Mutating a minibinder against a bacterial replication regulator

The target is the negative modulator of initiation of replication from Pseudidiomarina planktonica, or possibly one domain of it: MWHAYNVPIISEGSMSMSKRIEVDDDVYAHIAGHTQHIGESASDILRRLLNLPKGTAQPVLASAASQRRIFDVLNHADLAEQRSVVARFLHILAMLYRCHADDFSRVLQVRGRDRIYFAASENELAQAGNSTNPKQIPASPYWVITNNNTTRKKSMLTQVAKELGYSEADAEKIRDFL

The starting binder is a helical miniprotein of 67 residues: SKKEEELYNLFVSLFKIAKKQGKDYQFVHLIAMLANATKDKDFKRANDRFSKFVYEFLAEDKKRRNQ

Predicted starting complex, target first:
């Protein structure tokens, strides 16, 4: 099975001792009430508390950012099957997420002057303003506002692409998929 | 709740460690995935507060980059 970078939450229940990451003493003391093994890392404790599998090396392919770009995965037939601007918008974002999942949180920086556009929580996005009509980006934990015109959605795509490392020229190509 | 508060403080503390290692975006993604998958309401509420913290942090960081 190919390494699934976007769905690492597979609980095997067969946790063994894992690598530790260094934490400051005060951080370690804060989580000490949840410790089960002396010396275990905060990451190990967090994984256990969150019912996550112990990561065999997270996908260590040279870099997820250098592995795939949206142009390698976007299928024009699938895009053409999207029956609305909102559906096309969400599909393009889902493909960007598919390629850049590990650092997709960079897109949280894409926002307007007075409103956020993306959130890792539906509640946070719903509270951000009236009539945002938040939609989940398919297969991701992220949400986006959709109550805006097509020009704004295209601008959002350009900004998202730039935050994910695409060149200006490539960001223009991405917005034109909409 | 007390559990929500403890989780929020833990997320913020671990985020700061992750940022020193250049892993802050990956850490935010990890918490987002867990909050999406869990049924634990205290965890979801802690994530809501953590999400707000992250926005404020990213906005401040962007200001410094623009100098």
């Amino acid at each position: 099975m190919w390494h699934a970078y976007n769905v690492p939450i597979i609980s095997e229940g067969s946790m063994s001792m894992s690598k530790r990451i260094e934490v400051d003493d005060d951080v370690y003391a804060h989580i000490a009430g949840h410790t089960q093994h002396i010396g275990e890392s905060a990451s190990d404790i967090l994984r256990r508390l969150l019912n996550l599998p112990k990561g065999t090396a997270q996908p260590v392919l040279a870099s997820a950012a250098s592995q795939r770009r949206i142009f390698d995965v976007l299928n024009h037939a699938d895009l053409a099957e999207q029956r609305s601007v909102v559906a096309r918008f969400l599909h393009i974002l889902a493909m960007l997420y598919r390629c850049h999942a590990d650092d997709f949180s960079r897109v949280l920086q894409v926002r307007g002057r007075d409103r956020i556009y993306f959130a890792a929580s539906e509640n946070e996005l719903a509270q951000a303003g009236n009539s945002t009509n938040p939609k989940q980006i398919p297969a991701s934990p992220y949400w986006v506002i959709t109550n805006n015109n097509t020009t704004r959605k295209k601008s959002m795509l350009t900004q998202v692409a730039k935050e994910l490392g695409y060149s200006e020229a490539d960001a223009e190509k991405i917005r034109d998929f909409l | 709740s007390k559990k929500e508060e403890e989780l929020y403080n833990l997320f913020v503390s671990l985020f700061k460690i992750a940022k020193k290692q250049g892993k802050d975006y990956q850490f935010v993604h990890l918490i987002a995935m867990l909050a999406n998958a869990t049924k634990d309401k205290d965890f979801k509420r802690a994530n809501d507060r953590f999400s707000k913290f992250v926005y404020e942090f990213l906005a401040e960081d962007k200001k410094r980059r623009n100098q």

The site spans helices and loops, mostly between target Tyr97 and Tyr142. The binder's second helix lies against target Asp102, Ser105, Arg106 and Pro141, while its third runs past target Gln109, Ile116 and Glu124. All structures and outcomes here are computed predictions, untested by experiment. Each round mutates the current lead, the best design so far.

Round 1 tries Q21N in the first helix, where binder Gln21 has no lasting contact with the target. Should we expect it to boost binding?

Prediction: No, expect little change. Asn21 also stays clear of the target. Binder Asp40 comes near the like-charged target Asp24 at no apparent cost, and the current lead stands.

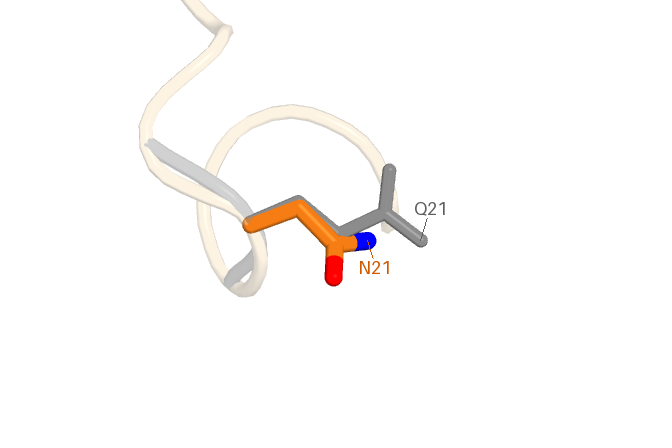
Q21N, with the old side chain in gray overlaid on the new in orange; target residues, otherwise blue, are too distant to draw. Each close-up shows one of several predicted models, with close polar atoms joined by dashes; the text follows the consensus of the predictions, so the two can differ.

Round 2 tries N9H at another first-helix position with no regular target partner. What verdict does it get?

Prediction: Neutral; binding is about flat. His9 finds no partner either, which probably explains the tie, and the mutation is dropped.

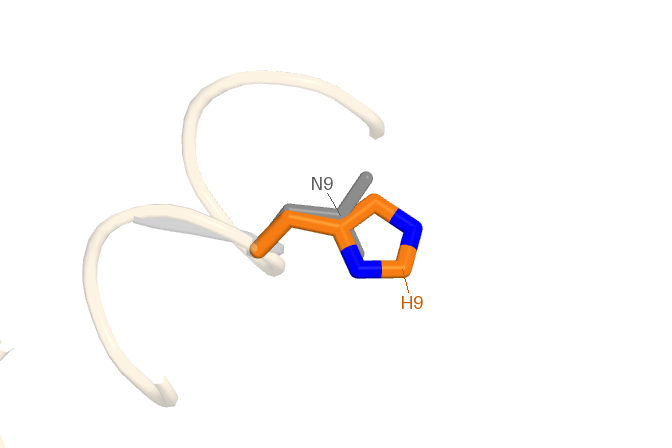
N9H, with the old binder overlaid on the new pose and no target residue near enough to show.

Round 3 tries M33F in the second helix, where binder Met33 grazes target Tyr97 and Pro141. True or false: this variant would outperform the current lead?

Prediction: False, the two would roughly tie. The binder shifts, and Phe33 only brushes target His30 and Pro141. The ring seems to add no useful packing, so methionine stays.

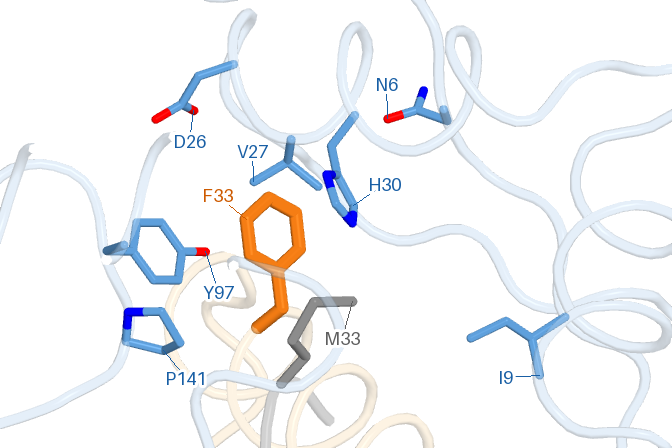
M33F among target residues including His30, Tyr97 and Pro141.

Round 4 tries F27Y. Binder Phe27 is in the second helix but does not consistently touch the target. Does this make a weaker binder?

Prediction: No, binding is essentially unchanged. The added hydroxyl finds no steady target partner, and Phe27 is retained.

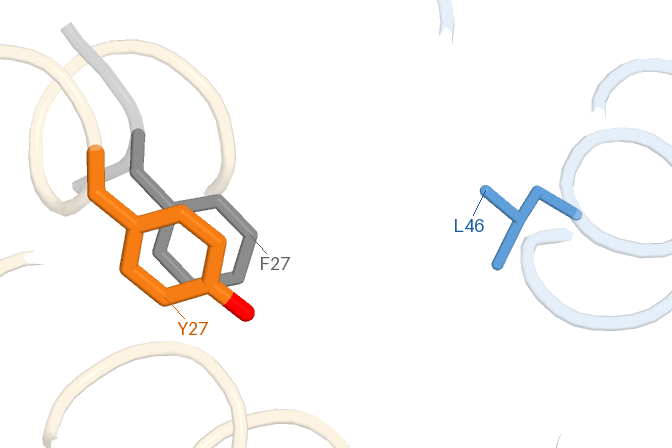
F27Y near target Leu46.

Round 5 tries A37R/L58Y. Binder Ala37, in the second helix, has no lasting target contact, while Leu58, in the third, rests against target Gln109. Should we expect a boost?

Prediction: Yes, a boost is likely, and this becomes the current lead. Arg37 remains unengaged and Tyr58 keeps the packing on target Gln109. As the binder resettles, its His29 and Ser51 gain hydrogen bonds to target Tyr97 and Glu124, respectively, and its Tyr55 trades a bond to the target's Phe118 backbone for packing on Arg111. The new seating may explain the gain, but neither mutation can be credited alone.

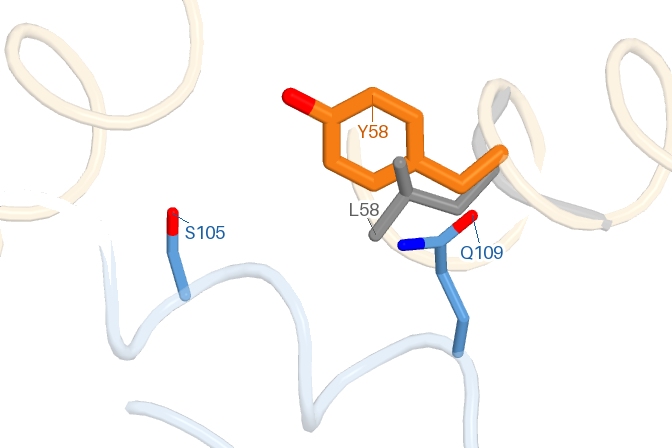
L58Y beside target Ser105 and Gln109, with the old binder overlaid on the new pose.

Round 6 tries L30P in the second helix, where binder Leu30 leans on target Leu50. What is the verdict?

Prediction: Unfavourable; binding goes down sharply. Pro30 only skims target Leu49, and binder His29 loses its bond to target Tyr97. Proline lacks the backbone NH that helical hydrogen bonding needs, so it probably distorts this helix. Leucine stays.

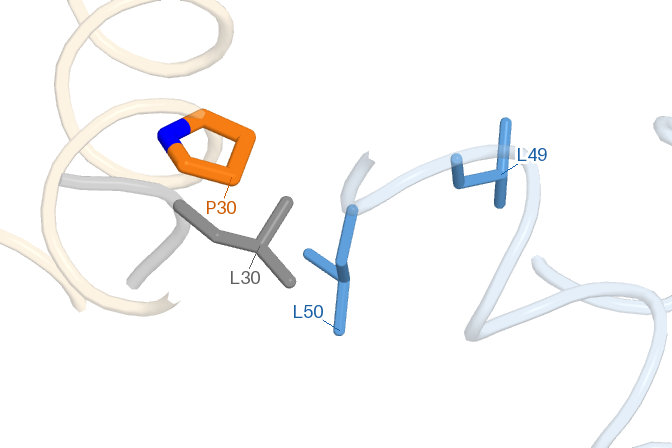
L30P with target Leu49 and Leu50.

Round 7 tries Y25Q. Binder Tyr25, in the second helix, lies against target Asp103, Ser105 and Arg106, hydrogen-bonds to Gln109, and uses its backbone to bond to Ser105. True or false: the variant would beat the current lead?

Prediction: False, it would fall far short and is discarded. Gln25 keeps the packing partners but loses both bonds, and binder His29 loses its bond to target Tyr142. A flexible amide seems a poor substitute for a broad ring.

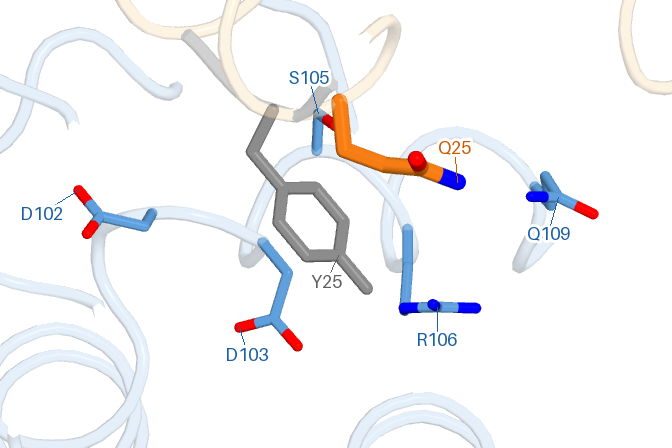
Y25Q with target Asp102, Asp103, Ser105, Arg106 and Gln109.

Round 8 tries Y25T, replacing the same tyrosine and its reach from target Asp103 to Gln109. Does this weaken binding?

Prediction: Yes, by a wide margin. Thr25 hydrogen-bonds to target Asp103 and the Asp102 backbone, but the original bonds vanish, as does the one from binder His29 to target Tyr142. New polar contacts apparently cannot make up for the ring, and the current lead holds.

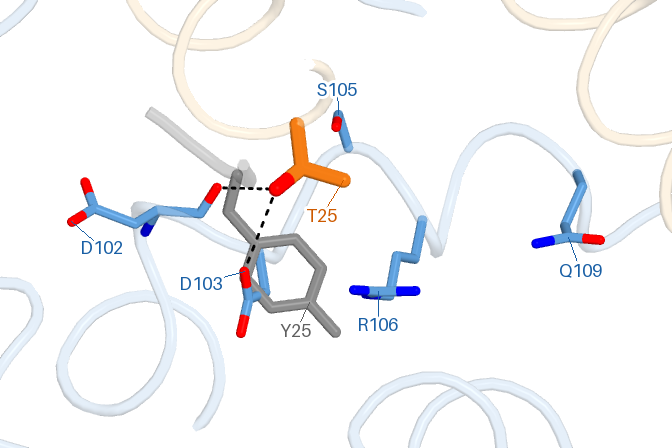
Y25T with target Asp102, Asp103, Ser105, Arg106 and Gln109.

Round 9 tries Y25F, removing the hydroxyl from the tyrosine that bonds to target Gln109. Should we expect better binding?

Prediction: Yes, a gain is likely, and Y25F joins the current lead. Phe25 keeps the packing and the backbone bond to target Ser105, and now rests against Gln109 without bonding to it. Binder His29 loses its bond to target Tyr97, which appears dispensable. The ring seems to be what matters: even polar target side chains offer carbon surfaces to pack against.

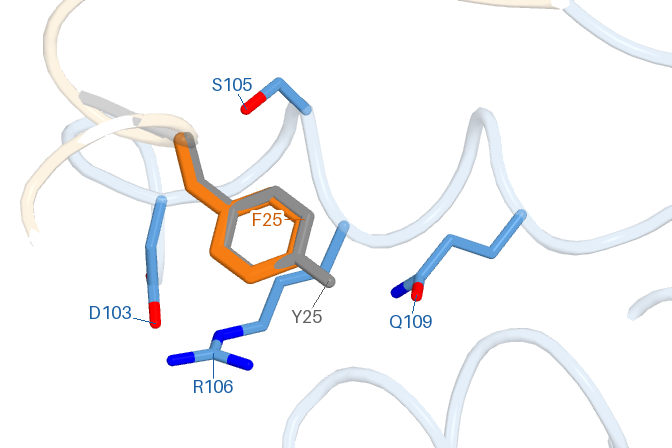
Y25F with target Asp103, Ser105, Arg106 and Gln109, the old binder overlaid on the new pose.

Round 10 tries F25L, replacing the ring that covers target Asp103, Ser105, Arg106 and Gln109. What verdict does it earn?

Prediction: Unfavourable; binding drops steeply. Leu25 keeps the backbone bond but no longer packs against target Asp103 or Gln109, and binder His29 lets go of target Ala101. Hydrophobicity alone seems insufficient without the ring's flat shape and reach, so Phe25 stays.

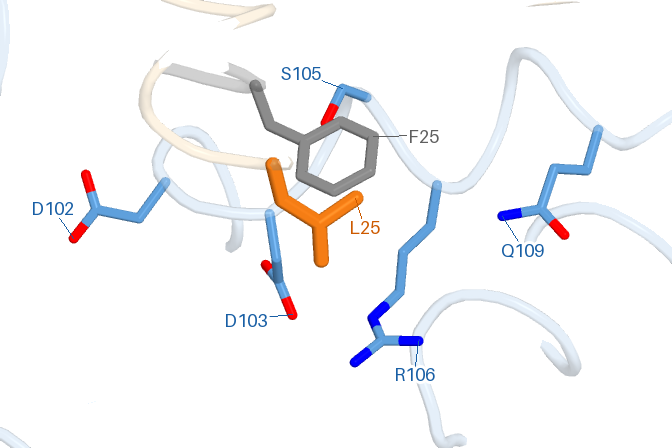
F25L with target Asp102, Asp103, Ser105, Arg106 and Gln109.

Round 11 tries K52N in the third helix, where binder Lys52 lies against target Glu124. True or false: this would outperform the current lead?

Prediction: False, it would underperform badly. Asn52 has no steady partner, and the binder adopts a different pose. Lysine's length and positive charge plausibly suit the acidic glutamate, and it is kept.

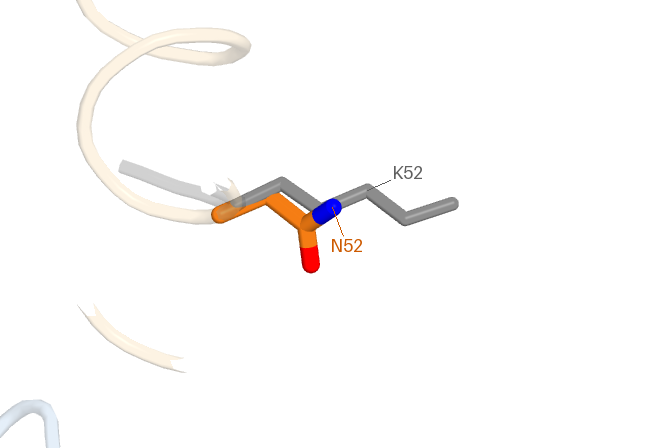
K52N, with the old binder overlaid on the new pose and no target residue within drawing range.

Round 12 tries H29W/D40W. Binder His29 nestles among target Tyr97, Ala101, Asp102 and Pro141, bonding to Tyr142 and the Ala101 backbone. Binder Asp40 sits in a loop without a regular target contact. Does the pair make a weaker binder?

Prediction: Yes, far weaker, and it is dropped. The variant cannot be placed reliably, so its contacts are unknown. Tryptophan may be too bulky for the histidine's niche, but D40W could also contribute.

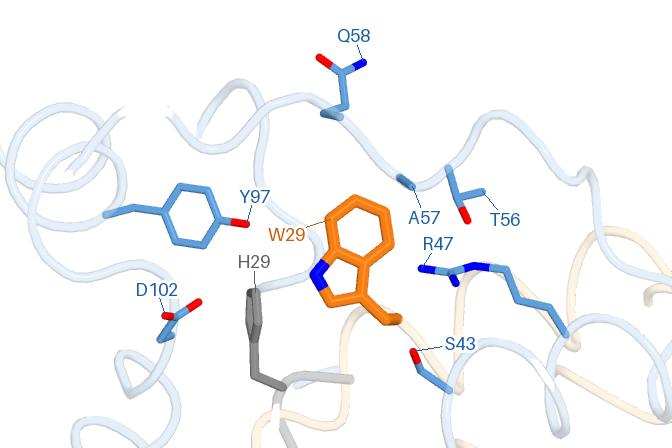
H29W laid onto the earlier design's pose, with target residues including Tyr97 and Asp102.

Round 13 tries L30E/S51Q. In the current lead, Leu30 has no lasting target contact, while Ser51 in the third helix hydrogen-bonds to target Glu124. Should we expect a boost?

Prediction: No, expect a large decline. Glu30 meets target Leu50, and Gln51 touches target Ala120 but lacks the Glu124 bond. A charge beside a greasy residue, the lost bond, or both could be responsible. Neither mutation is kept.

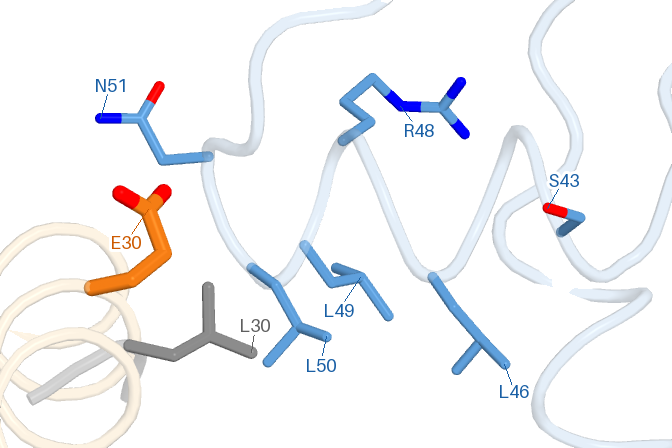
L30E with target residues including Leu46, Leu49 and Leu50.

Round 14 tries Y55H in the third helix. Binder Tyr55 contacts target Arg111 and Ile116 and hydrogen-bonds to the arginine. What is the verdict?

Prediction: Favourable; binding goes up, giving a new current lead. His55 leaves target Arg111, settles against Leu108, Ile116 and Ala119, and bonds to Glu124 and the Phe118 backbone. The smaller ring probably fits better, with nitrogens that can satisfy polar groups beside the hydrophobic patch.

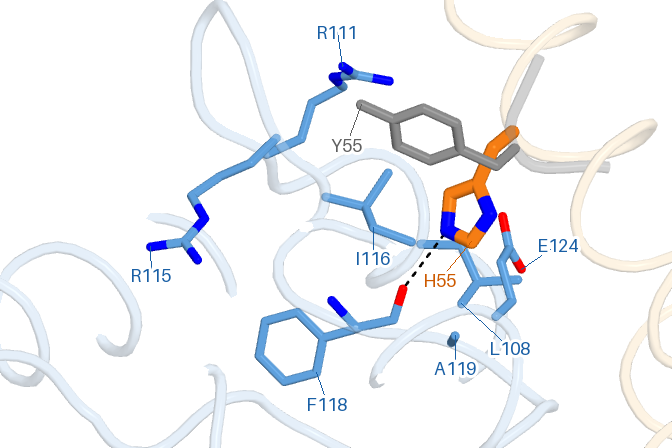
Y55H with target residues including Leu108, Arg111, Ile116, Phe118, Ala119 and Glu124.

Round 15 tries A32L in the second helix, where binder Ala32 sits against target Pro141 and Tyr142. True or false: the variant would beat the current lead?

Prediction: False, it would do much worse. Leu32 additionally reaches target Ala120, but binder His29 slips off target Pro141, and binder Asn36 and Asn47 lose their respective bonds to target Gln136 and the Ala120 backbone. The larger side chain probably wedges the surfaces apart, so alanine stays.

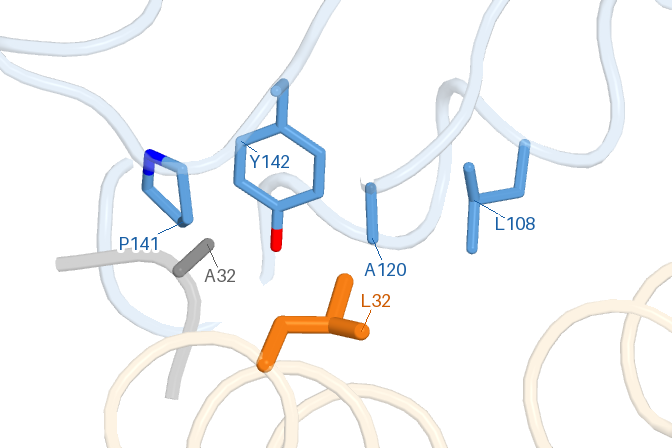
A32L with target Leu108, Ala120, Pro141 and Tyr142.

Round 16 tries Q26N in the second helix, where binder Gln26 touches target Asp102. Does this weaken binding?

Prediction: No, binding is about the same. Asn26 exchanges that packing for a hydrogen bond to the target's Asp102 backbone, apparently an even trade, and the current lead stands.

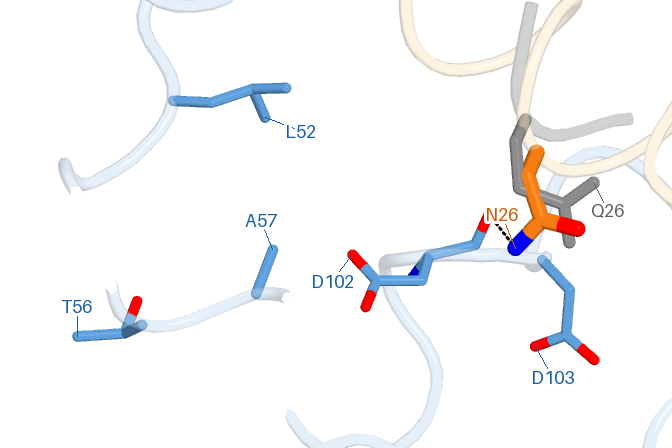
Q26N with target residues including Asp102 and Asp103.

The best design overall carries Y25F/A37R/Y55H/L58Y. It is predicted to bind far better than the starting binder, and its interface is modelled with confidence.

Its sequence is: SKKEEELYNLFVSLFKIAKKQGKDFQFVHLIAMLANRTKDKDFKRANDRFSKFVHEFYAEDKKRRNQ

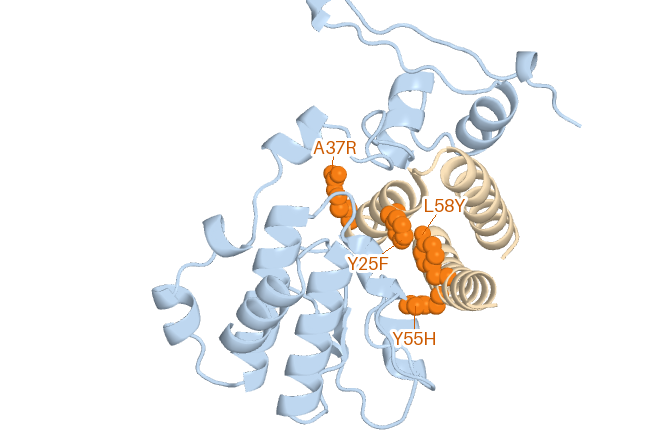
The final complex, with the target pale blue, the binder pale orange and the mutated side chains as orange spheres.

So what does this target want? On the binder's second helix, the predictions favor an aromatic ring at position 25, preferably phenylalanine, spread across target Asp103, Arg106 and Gln109. They favor a small residue at 32, against target Pro141 and Tyr142. Binder His29 looks central too, although it is only ever changed as part of a pair.

On the third helix, they favor lysine at 52 beside target Glu124, and histidine at 55, combining packing with hydrogen bonds. Binder Arg37 and Tyr58 are supported only as a pair. The best model also keeps hydrogen bonds from the binder's short polar residues Asn36, Asn47, Asp48 and Ser51.

The predictions argue against losing the ring at binder position 25, putting proline at 30, adding bulk at 32 or swapping Lys52 for asparagine, and against H29W/D40W and L30E/S51Q. Single mutations away from the interface, at 9, 21 and 27, make little predicted difference.